# A minibinder against a DUF2442 domain-containing protein

A proline at the start of a helix gives this site its most distinctive corner. The target is a DUF2442 domain-containing protein from Flavobacteriales bacterium, and the binder is a 69-residue minibinder. The structures are all models, and whether an edit strengthens, weakens or leaves binding unchanged is a computed verdict, not a measured one.

Target sequence: MRSSKPGKTTSAKTEGKRPSDPIDRLIIDGGLRIKDVYIRKDLDLLMVVLNNGSTVRSTVSMHRRLKGAKQSVLEQWQLIGGGRGIHWEMLDEDLSLRGFIVDSAMRNAVEELTAPAGRTQRLNPRTTTNPPTG

Starting binder sequence: QSIFYEVASEFIDEYKEDGLSEEILAILDFLMEKLAAGEDDDDTEERRKRLRKIFKQMVKSLSSILSNQ

The predicted pose of the binder on its target:
Amino acid sequence: MRSSKPGKTTSAKTEGKRPSDPIDRLIIDGGLRIKDVYIRKDLDLLMVVLNNGSTVRSTVSMHRRLKGAKQSVLEQWQLIGGGRGIHWEMLDEDLSLRGFIVDSAMRNAVEELTAPAGRTQRLNPRTTTNPPTG
Amino acid sequence: QSIFYEVASEFIDEYKEDGLSEEILAILDFLMEKLAAGEDDDDTEERRKRLRKIFKQMVKSLSSILSNQ
Repeated sequence: MRSSKPGKTTSAKTEGKRPSDPIDRLIIDGGLRIKDVYIRKDLDLLMVVLNNGSTVRSTVSMHRRLKGAKQSVLEQWQLIGGGRGIHWEMLDEDLSLRGFIVDSAMRNAVEELTAPAGRTQRLNPRTTTNPPTG
Repeated sequence: QSIFYEVASEFIDEYKEDGLSEEILAILDFLMEKLAAGEDDDDTEERRKRLRKIFKQMVKSLSSILSNQ
């Protein structure tokens, strides 16, 4: 007996994979893949380059097992699943393309919706001291 | 109805008429549902504006990722 008892027999669609997850469709059906990775710990940069030419930016510091690693360890990555994810053997860490997409789209949303008002001013607002002429 | 779903619905309807791709709209709708798990504890104009700003940024990010050649 199936636990799902939705009763929506209107669309005769039965599936094991939820087509309601459009990000998985991009990856599984659409063929979106990671083809390269650029990491700069000193810039807190983790950037993945996709096979469609786009890039998705992340940060080293947001990934628990990456933030403590040295640059030379961070450079020892391997693509897994043909580019569906990245694996760091020395850190026992995996990051998925799906995760990069979700994190990128929702980064500011999660911060704004879960942070107390007026306290997320991590650093001084860039209002005055900005003498970048040079 | 929570303010989140109200703003999300209005946002989706507005951008659907602007011709935003159905792929982006589907992903946006999916992500909005994940965000809605947080409750609406603040029904103010300030919160409505913040939600619309967040949704705009999500569209911008998704459009950048999905712009394949």

That proline is Pro22 of the target. With Ile23 and Leu26 it forms one nonpolar patch; Ile101, Val102, Ala105, Met106 and Ala109, on another target helix, form a second. A strand edge around Asn52 and Ser54 offers backbone hydrogen bonds. The binder covers all this with its helices 2 and 3. The starting design is the first parent sequence.

## 1. Gln57Leu/Leu66Phe

Both edits sit on binder helix 3, and together they score far below the parent sequence in the prediction. In the parent, Gln57 packs against target Asn108 and Leu66 against target Leu26. The model finds no trustworthy placement for the edited binder, so its new contacts cannot be read. One possible reason is that Leu57 puts a nonpolar side chain beside a polar asparagine, but the pair does not show which edit matters. The parent sequence stays.

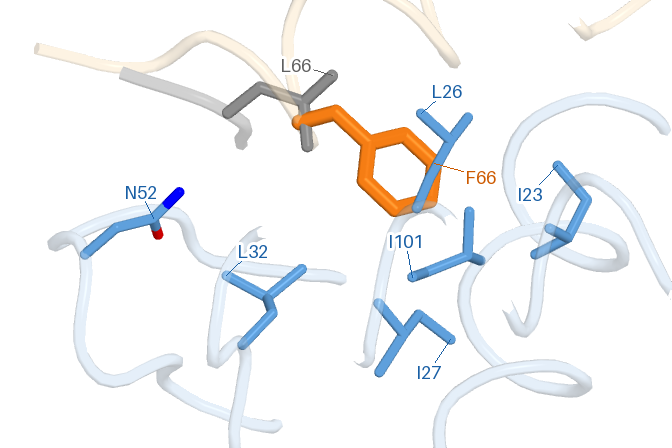
Close-up of Leu66Phe with target residues Ile23, Leu26, Ile27, Leu32, Asn52 and Ile101; the old side chain is gray, the new one orange and the target blue. The close-ups each come from a single predicted structure, whose polar contacts are dashed; the discussion ignores those that don't recur across predictions.

## 2. Ile27Ser/Gly38Tyr

This pair, on binder helix 2, comes out ahead in the prediction and becomes the new parent sequence. Ile27 packs on target Pro22 and Ile23; Ser27 instead hydrogen-bonds to the backbone of Pro22. Gly38 touches nothing steadily, whereas Tyr38 packs on target Val110. Some contacts vanish elsewhere, including the hydrogen bond from Ser61 to target Ser104. The gain plausibly owes something to the aromatic surface that Tyr38 adds, though the two edits are not separated.

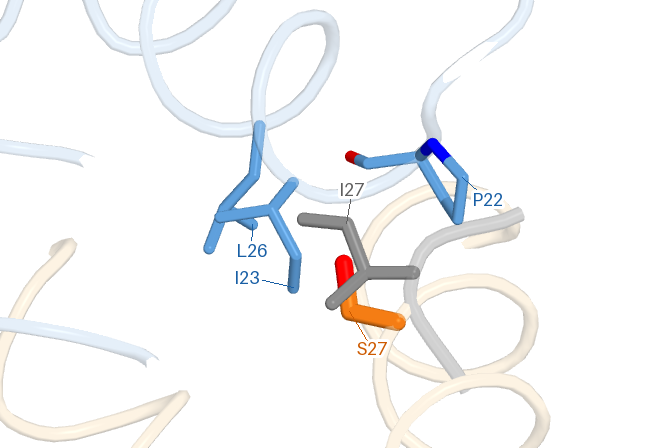
Close-up of Ile27Ser with target residues Pro22, Ile23 and Leu26.

## 3. Leu31Val/Ser61Gln

Joining an edit on helix 2 to one on helix 3, this step is computed to be strongly unfavorable. Leu31 packs on target Val102, Ala105 and Met106; Val31 keeps the last two but loses Val102. Ser61 has no steady partner, and Gln61 only grazes Ser104, Ala105 and Asn108. Valine is smaller than leucine and probably fills the nonpolar patch less well. The parent sequence is unchanged.

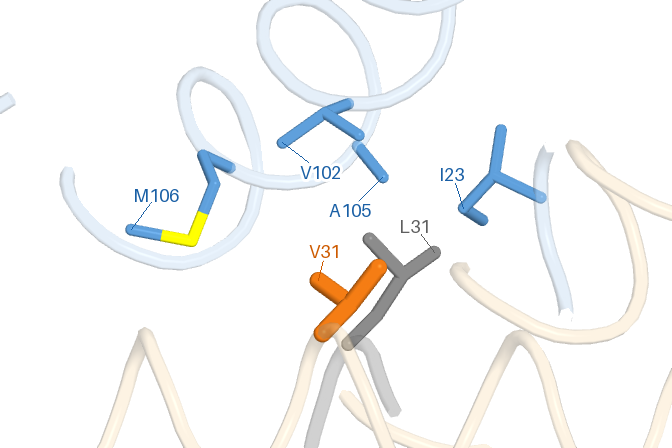
Close-up of Leu31Val with target residues Ile23, Val102, Ala105 and Met106.

## 4. Leu31Trp/Leu51Ser

Here position 31 receives a much larger side chain while helix 3 loses a leucine, and the result falls far behind in the prediction. Trp31 replaces a leucine that packs on target Val102, Ala105 and Met106; Leu51 makes only slight contact with target Leu113. No reliable pose emerges for the new pair. Tryptophan may simply be too bulky for this spot, but Leu51Ser could contribute. The parent sequence stands.

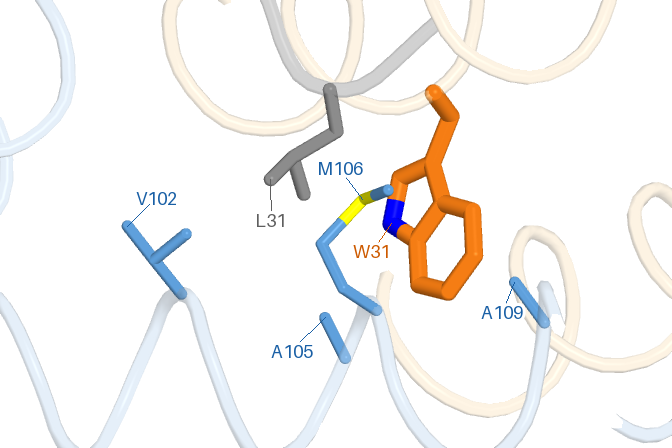
Close-up of Leu31Trp, laid onto the parent's pose, with target residues Val102, Ala105, Met106 and Ala109.

## 5. Phe30His/Glu39Pro

The prediction puts this pair, one edit on helix 2 and one in the loop after it, far below the parent sequence. Phe30 packs on target Pro22 and Ile23, while Glu39 has only a light touch on Leu113. The edited binder has no dependable placement. Histidine is more polar than phenylalanine, which likely suits that nonpolar pair less well, although Pro39 cannot be cleared. Neither edit is kept.

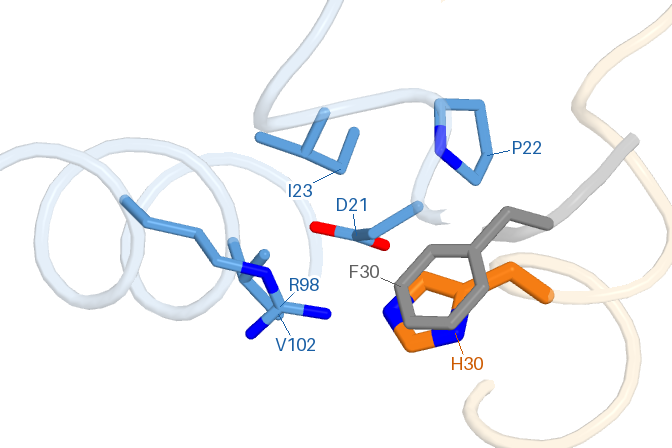
Close-up of Phe30His, laid onto the parent's pose, with target residues Asp21, Pro22, Ile23, Arg98 and Val102.

## 6. Glu46Asp/Leu62Arg

Both changes lie on helix 3, and the pair is predicted to be very harmful. Glu46 has no steady target contact, and Leu62 lies lightly against target Leu26 and Ile101. Where the edited residues would settle is unclear in the model. A charged arginine is probably a poor match for those two nonpolar neighbors. The parent sequence carries on as before.

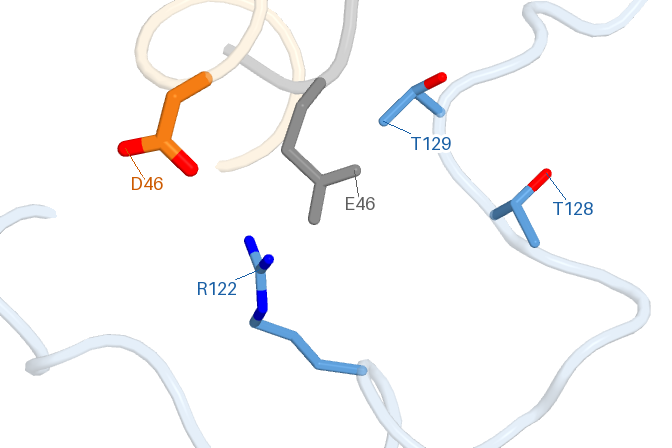
Close-up of Glu46Asp, laid onto the parent's pose, with target residues Arg122, Thr128 and Thr129.

## 7. Ile24Leu/Phe30Asp

With both edits on helix 2, this step comes out far behind in the prediction. Ile24 only brushes target Leu26, but Phe30 packs on Pro22 and Ile23. The model gives no usable pose for the replacements. Asp30 swaps an aromatic side chain for a negative charge facing nonpolar residues, a likely though not isolated cause. The parent sequence is retained.

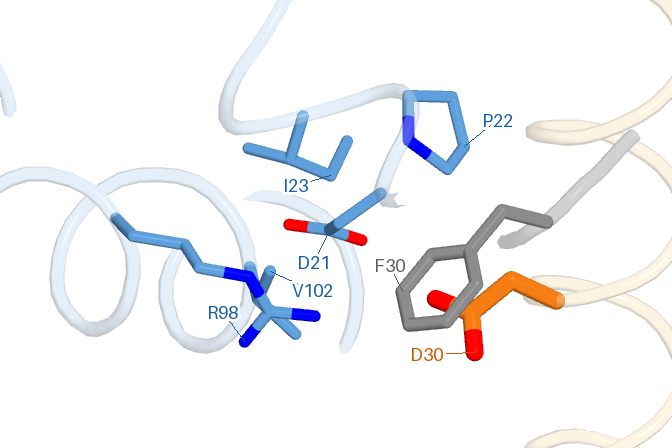
Close-up of Phe30Asp, laid onto the parent's pose, with target residues Asp21, Pro22, Ile23, Arg98 and Val102.

## 8. Glu46Asp/Asn68Arg

This pair, on helix 3 and in the loop beyond it, is predicted to be harmless: it scores level with the parent sequence, which stays in place. Asp46 keeps the negative charge and, like Glu46, lacks a steady target contact. Asn68 packs on target Asn52, and Arg68 loses that contact. The interface seems not to depend on it.

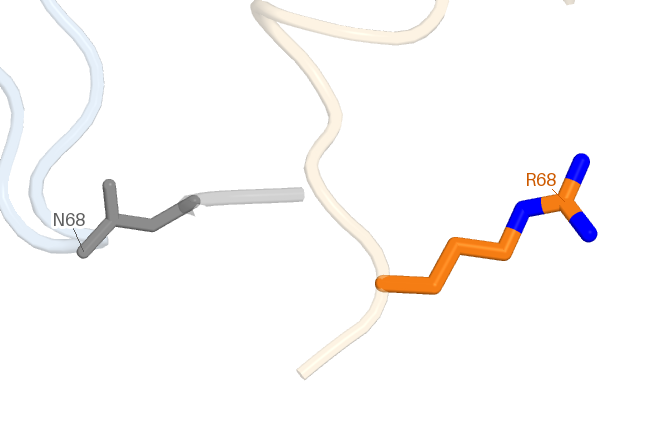
Close-up of Asn68Arg, with the old binder laid onto the new pose; no target residue is near enough to be drawn.

## 9. Lys34Ala/Glu46Gln

An edit on helix 2 and another on helix 3 combine here, and they score far below the parent sequence in the prediction. Lys34 packs on target Val102 and Met106, whereas Glu46 has no steady partner. The edited pair lacks a credible pose. Alanine is probably too short to replace the lysine's contacts, but Gln46 is not tested apart from it. Both edits are dropped.

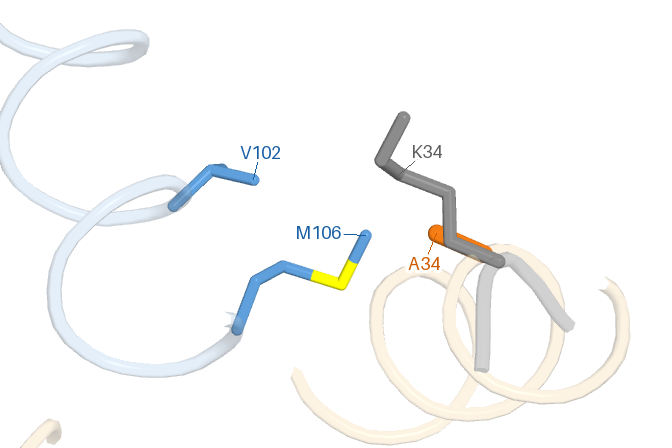
Close-up of Lys34Ala with target residues Val102 and Met106.

## 10. Leu31Glu/Ser67Asp

Two acidic residues enter, on helices 2 and 3, and the step is computed to be highly unfavorable. Leu31 packs on target Val102, Ala105 and Met106; Ser67 sits loosely near Asn52 and Ser54. The new side chains cannot be placed with confidence. A negative charge at 31 likely clashes in character with the nonpolar patch, with Asp67 a possible contributor. The parent sequence does not change.

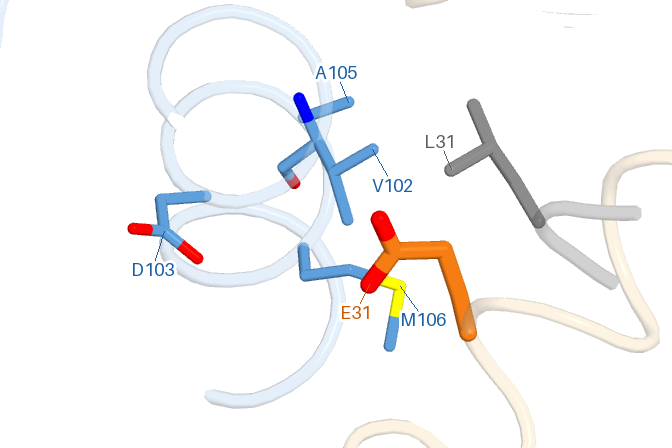
Close-up of Leu31Glu, laid onto the parent's pose, with target residues Val102, Asp103, Ala105 and Met106.

## 11. Leu31Thr/Leu62Ile

This pair on helices 2 and 3 falls far behind in the prediction, and the whole binder shifts on the target. Thr31 keeps only Met106 of the three contacts Leu31 makes. Ile62 gains packing on Ile101, Val102 and Ala105, and Glu23 forms a salt bridge with target Arg25. Meanwhile Ser27 trades its hydrogen bond to the Pro22 backbone for one to Asp21, and Phe30 leaves Pro22. Threonine is smaller and more polar than leucine, which may explain the loss at 31. The parent sequence remains.

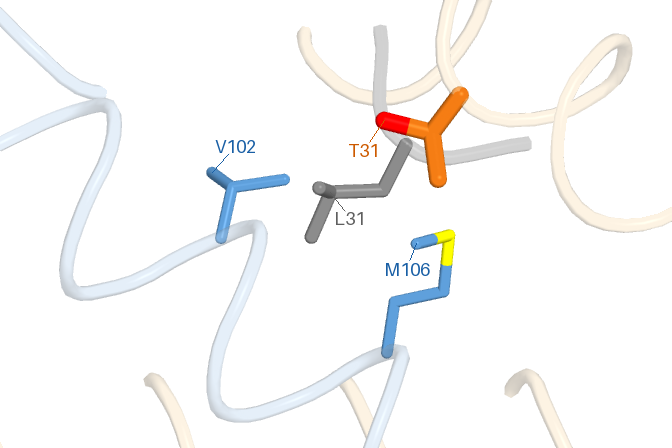
Close-up of Leu31Thr, with the old binder laid onto the new pose, and target residues Val102 and Met106.

## 12. Ser61Gln/Ser67Tyr

These two helix 3 edits come out ahead in the prediction and are carried forward into a new parent sequence. Ser61 has no steady target contact; Gln61 hydrogen-bonds to Ser104 and Asn108 and packs on Asn108. Tyr67 has only a faint contact with Asn52, while neighboring Asn68 now packs on Ser54. Gln61's longer polar side chain, meeting polar partners, is the likelier source of the gain, though the edits are not tested singly.

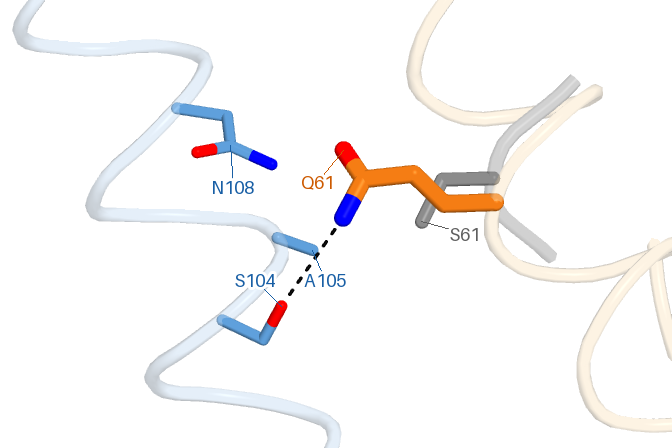
Close-up of Ser61Gln with target residues Ser104, Ala105 and Asn108.

## 13. Leu31Val/Leu66Phe

Tried on the new parent sequence, this pair scores far below it in the prediction. Val31 is left with a marginal contact to target Met106. Phe66 packs on Leu26, Ile27, Leu32 and Ile101, more than Leu66 does, and its backbone still hydrogen-bonds to Asn52. Ser27 loses its hydrogen bond to Pro22, and Phe30 its packing on Ile23. The smaller Val31 plausibly costs more than Phe66 adds. The parent sequence holds.

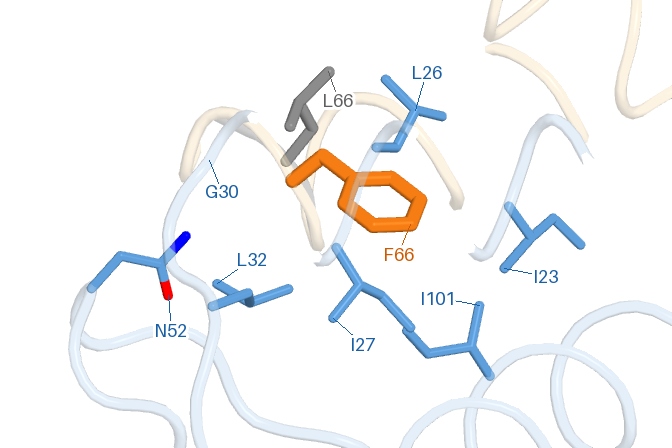
Close-up of Leu66Phe with target residues Ile23, Leu26, Ile27, Gly30, Leu32, Asn52 and Ile101.

## 14. Leu62Ile/Leu66Phe

Both edits fall on helix 3, and the pair is predicted to be harmful, though less severely than the previous one. Ile62 retains a weak contact with target Leu26 but loses Ile101. Phe66 again reaches Leu26, Ile27, Leu32 and Ile101 and keeps its backbone hydrogen bond to Asn52. Asn68 no longer packs on Asn52 or Gly53. These mixed contacts do not clearly explain the result. The parent sequence is kept.

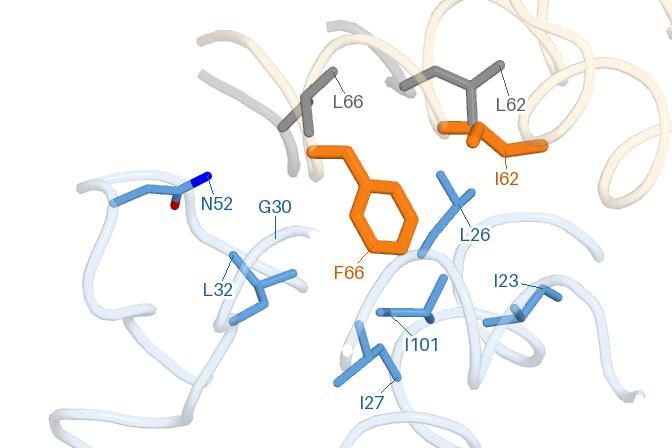
Close-up of Leu62Ile and Leu66Phe with target residues Ile23, Leu26, Ile27, Gly30, Leu32, Asn52 and Ile101.

## 15. Ser27Glu/Arg50Ile

One edit on helix 2 and one on helix 3 land far behind the parent sequence in the prediction. Ser27 hydrogen-bonds to the backbone of target Pro22; Arg50 packs on Glu112 and hydrogen-bonds to the backbone of Leu113. The edited binder has no settled pose. Isoleucine lacks the charge and hydrogen-bonding ability of arginine, a likely cost beside Glu112, but Glu27 may share the blame. Both are set aside.

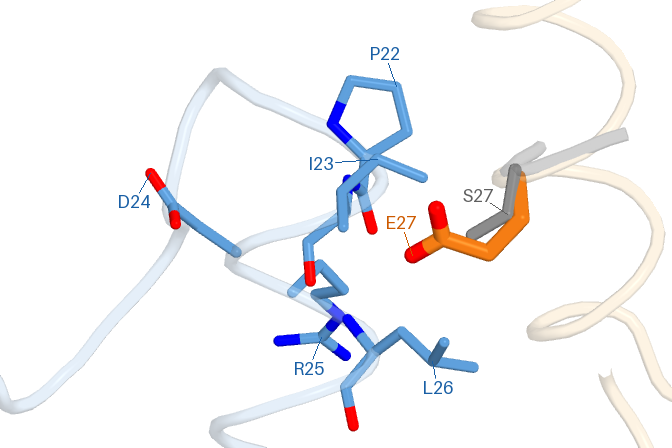
Close-up of Ser27Glu, laid onto the parent's pose, with target residues Pro22, Ile23, Asp24, Arg25 and Leu26.

## 16. Ile54Val/Leu66Phe

This helix 3 pair is predicted to be harmless, scoring about level with the parent sequence, which is not replaced. Val54 keeps all the packing of Ile54, on target Ala109, Glu112 and Leu113. Phe66 packs more widely than Leu66 but gives up the backbone hydrogen bond to Asn52. Those changes may roughly cancel.

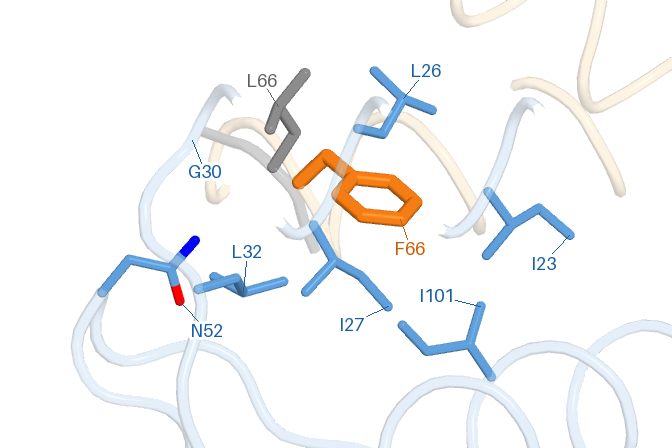
Close-up of Leu66Phe with target residues Ile23, Leu26, Ile27, Gly30, Leu32, Asn52 and Ile101.

## What this target wants from a binder

The overall best is the sequence from step 12, which carries Ile27Ser, Gly38Tyr, Ser61Gln and Ser67Tyr and is predicted to bind far better than the starting design.

Best binder sequence: QSIFYEVASEFIDEYKEDGLSEEILASLDFLMEKLAAYEDDDDTEERRKRLRKIFKQMVKQLSSILYNQ

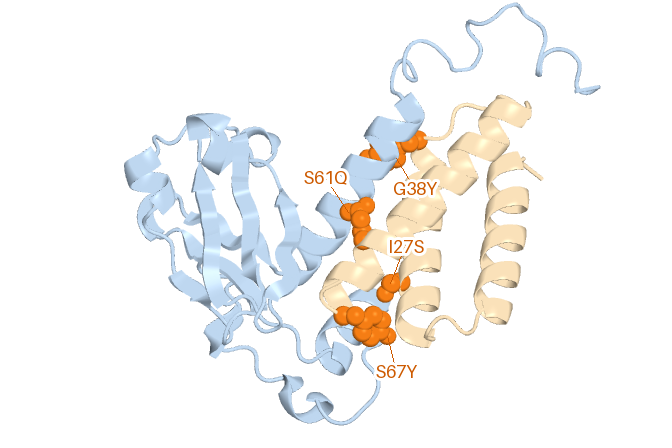
The whole complex, target pale blue and binder pale orange, with the side chains that differ from the starting design as orange spheres.

The predictions most clearly favor leucine at binder position 31, against Val102, Ala105 and Met106. Valine, threonine, tryptophan and glutamate all fall far behind there, always with a partner edit, so size and nonpolar character both seem to count. Phenylalanine at 30 looks similarly important beside the Pro22 and Ile23 patch, where histidine and aspartate fare badly in pairs. Lys34 is worth keeping for its reach along Val102 and Met106.

Around the edges, the predictions favor Ser27 with Tyr38, and Gln61 with Tyr67, as pairs; Gln61 does not rescue a binder with Val31. Leucine is the safer choice at 62: arginine accompanies a large loss, and isoleucine appears only in losing pairs. Position 54 accepts isoleucine or valine, and 66 tolerates phenylalanine in at least one setting. Arg50 suits the acidic Glu112, though its replacement is tested only alongside Ser27Glu. Positions 46 and 68 look forgiving, at least for Glu46Asp with Asn68Arg.

What to avoid, on these predictions, is charge facing the nonpolar patches, and side chains at position 31 that are either too small or too bulky.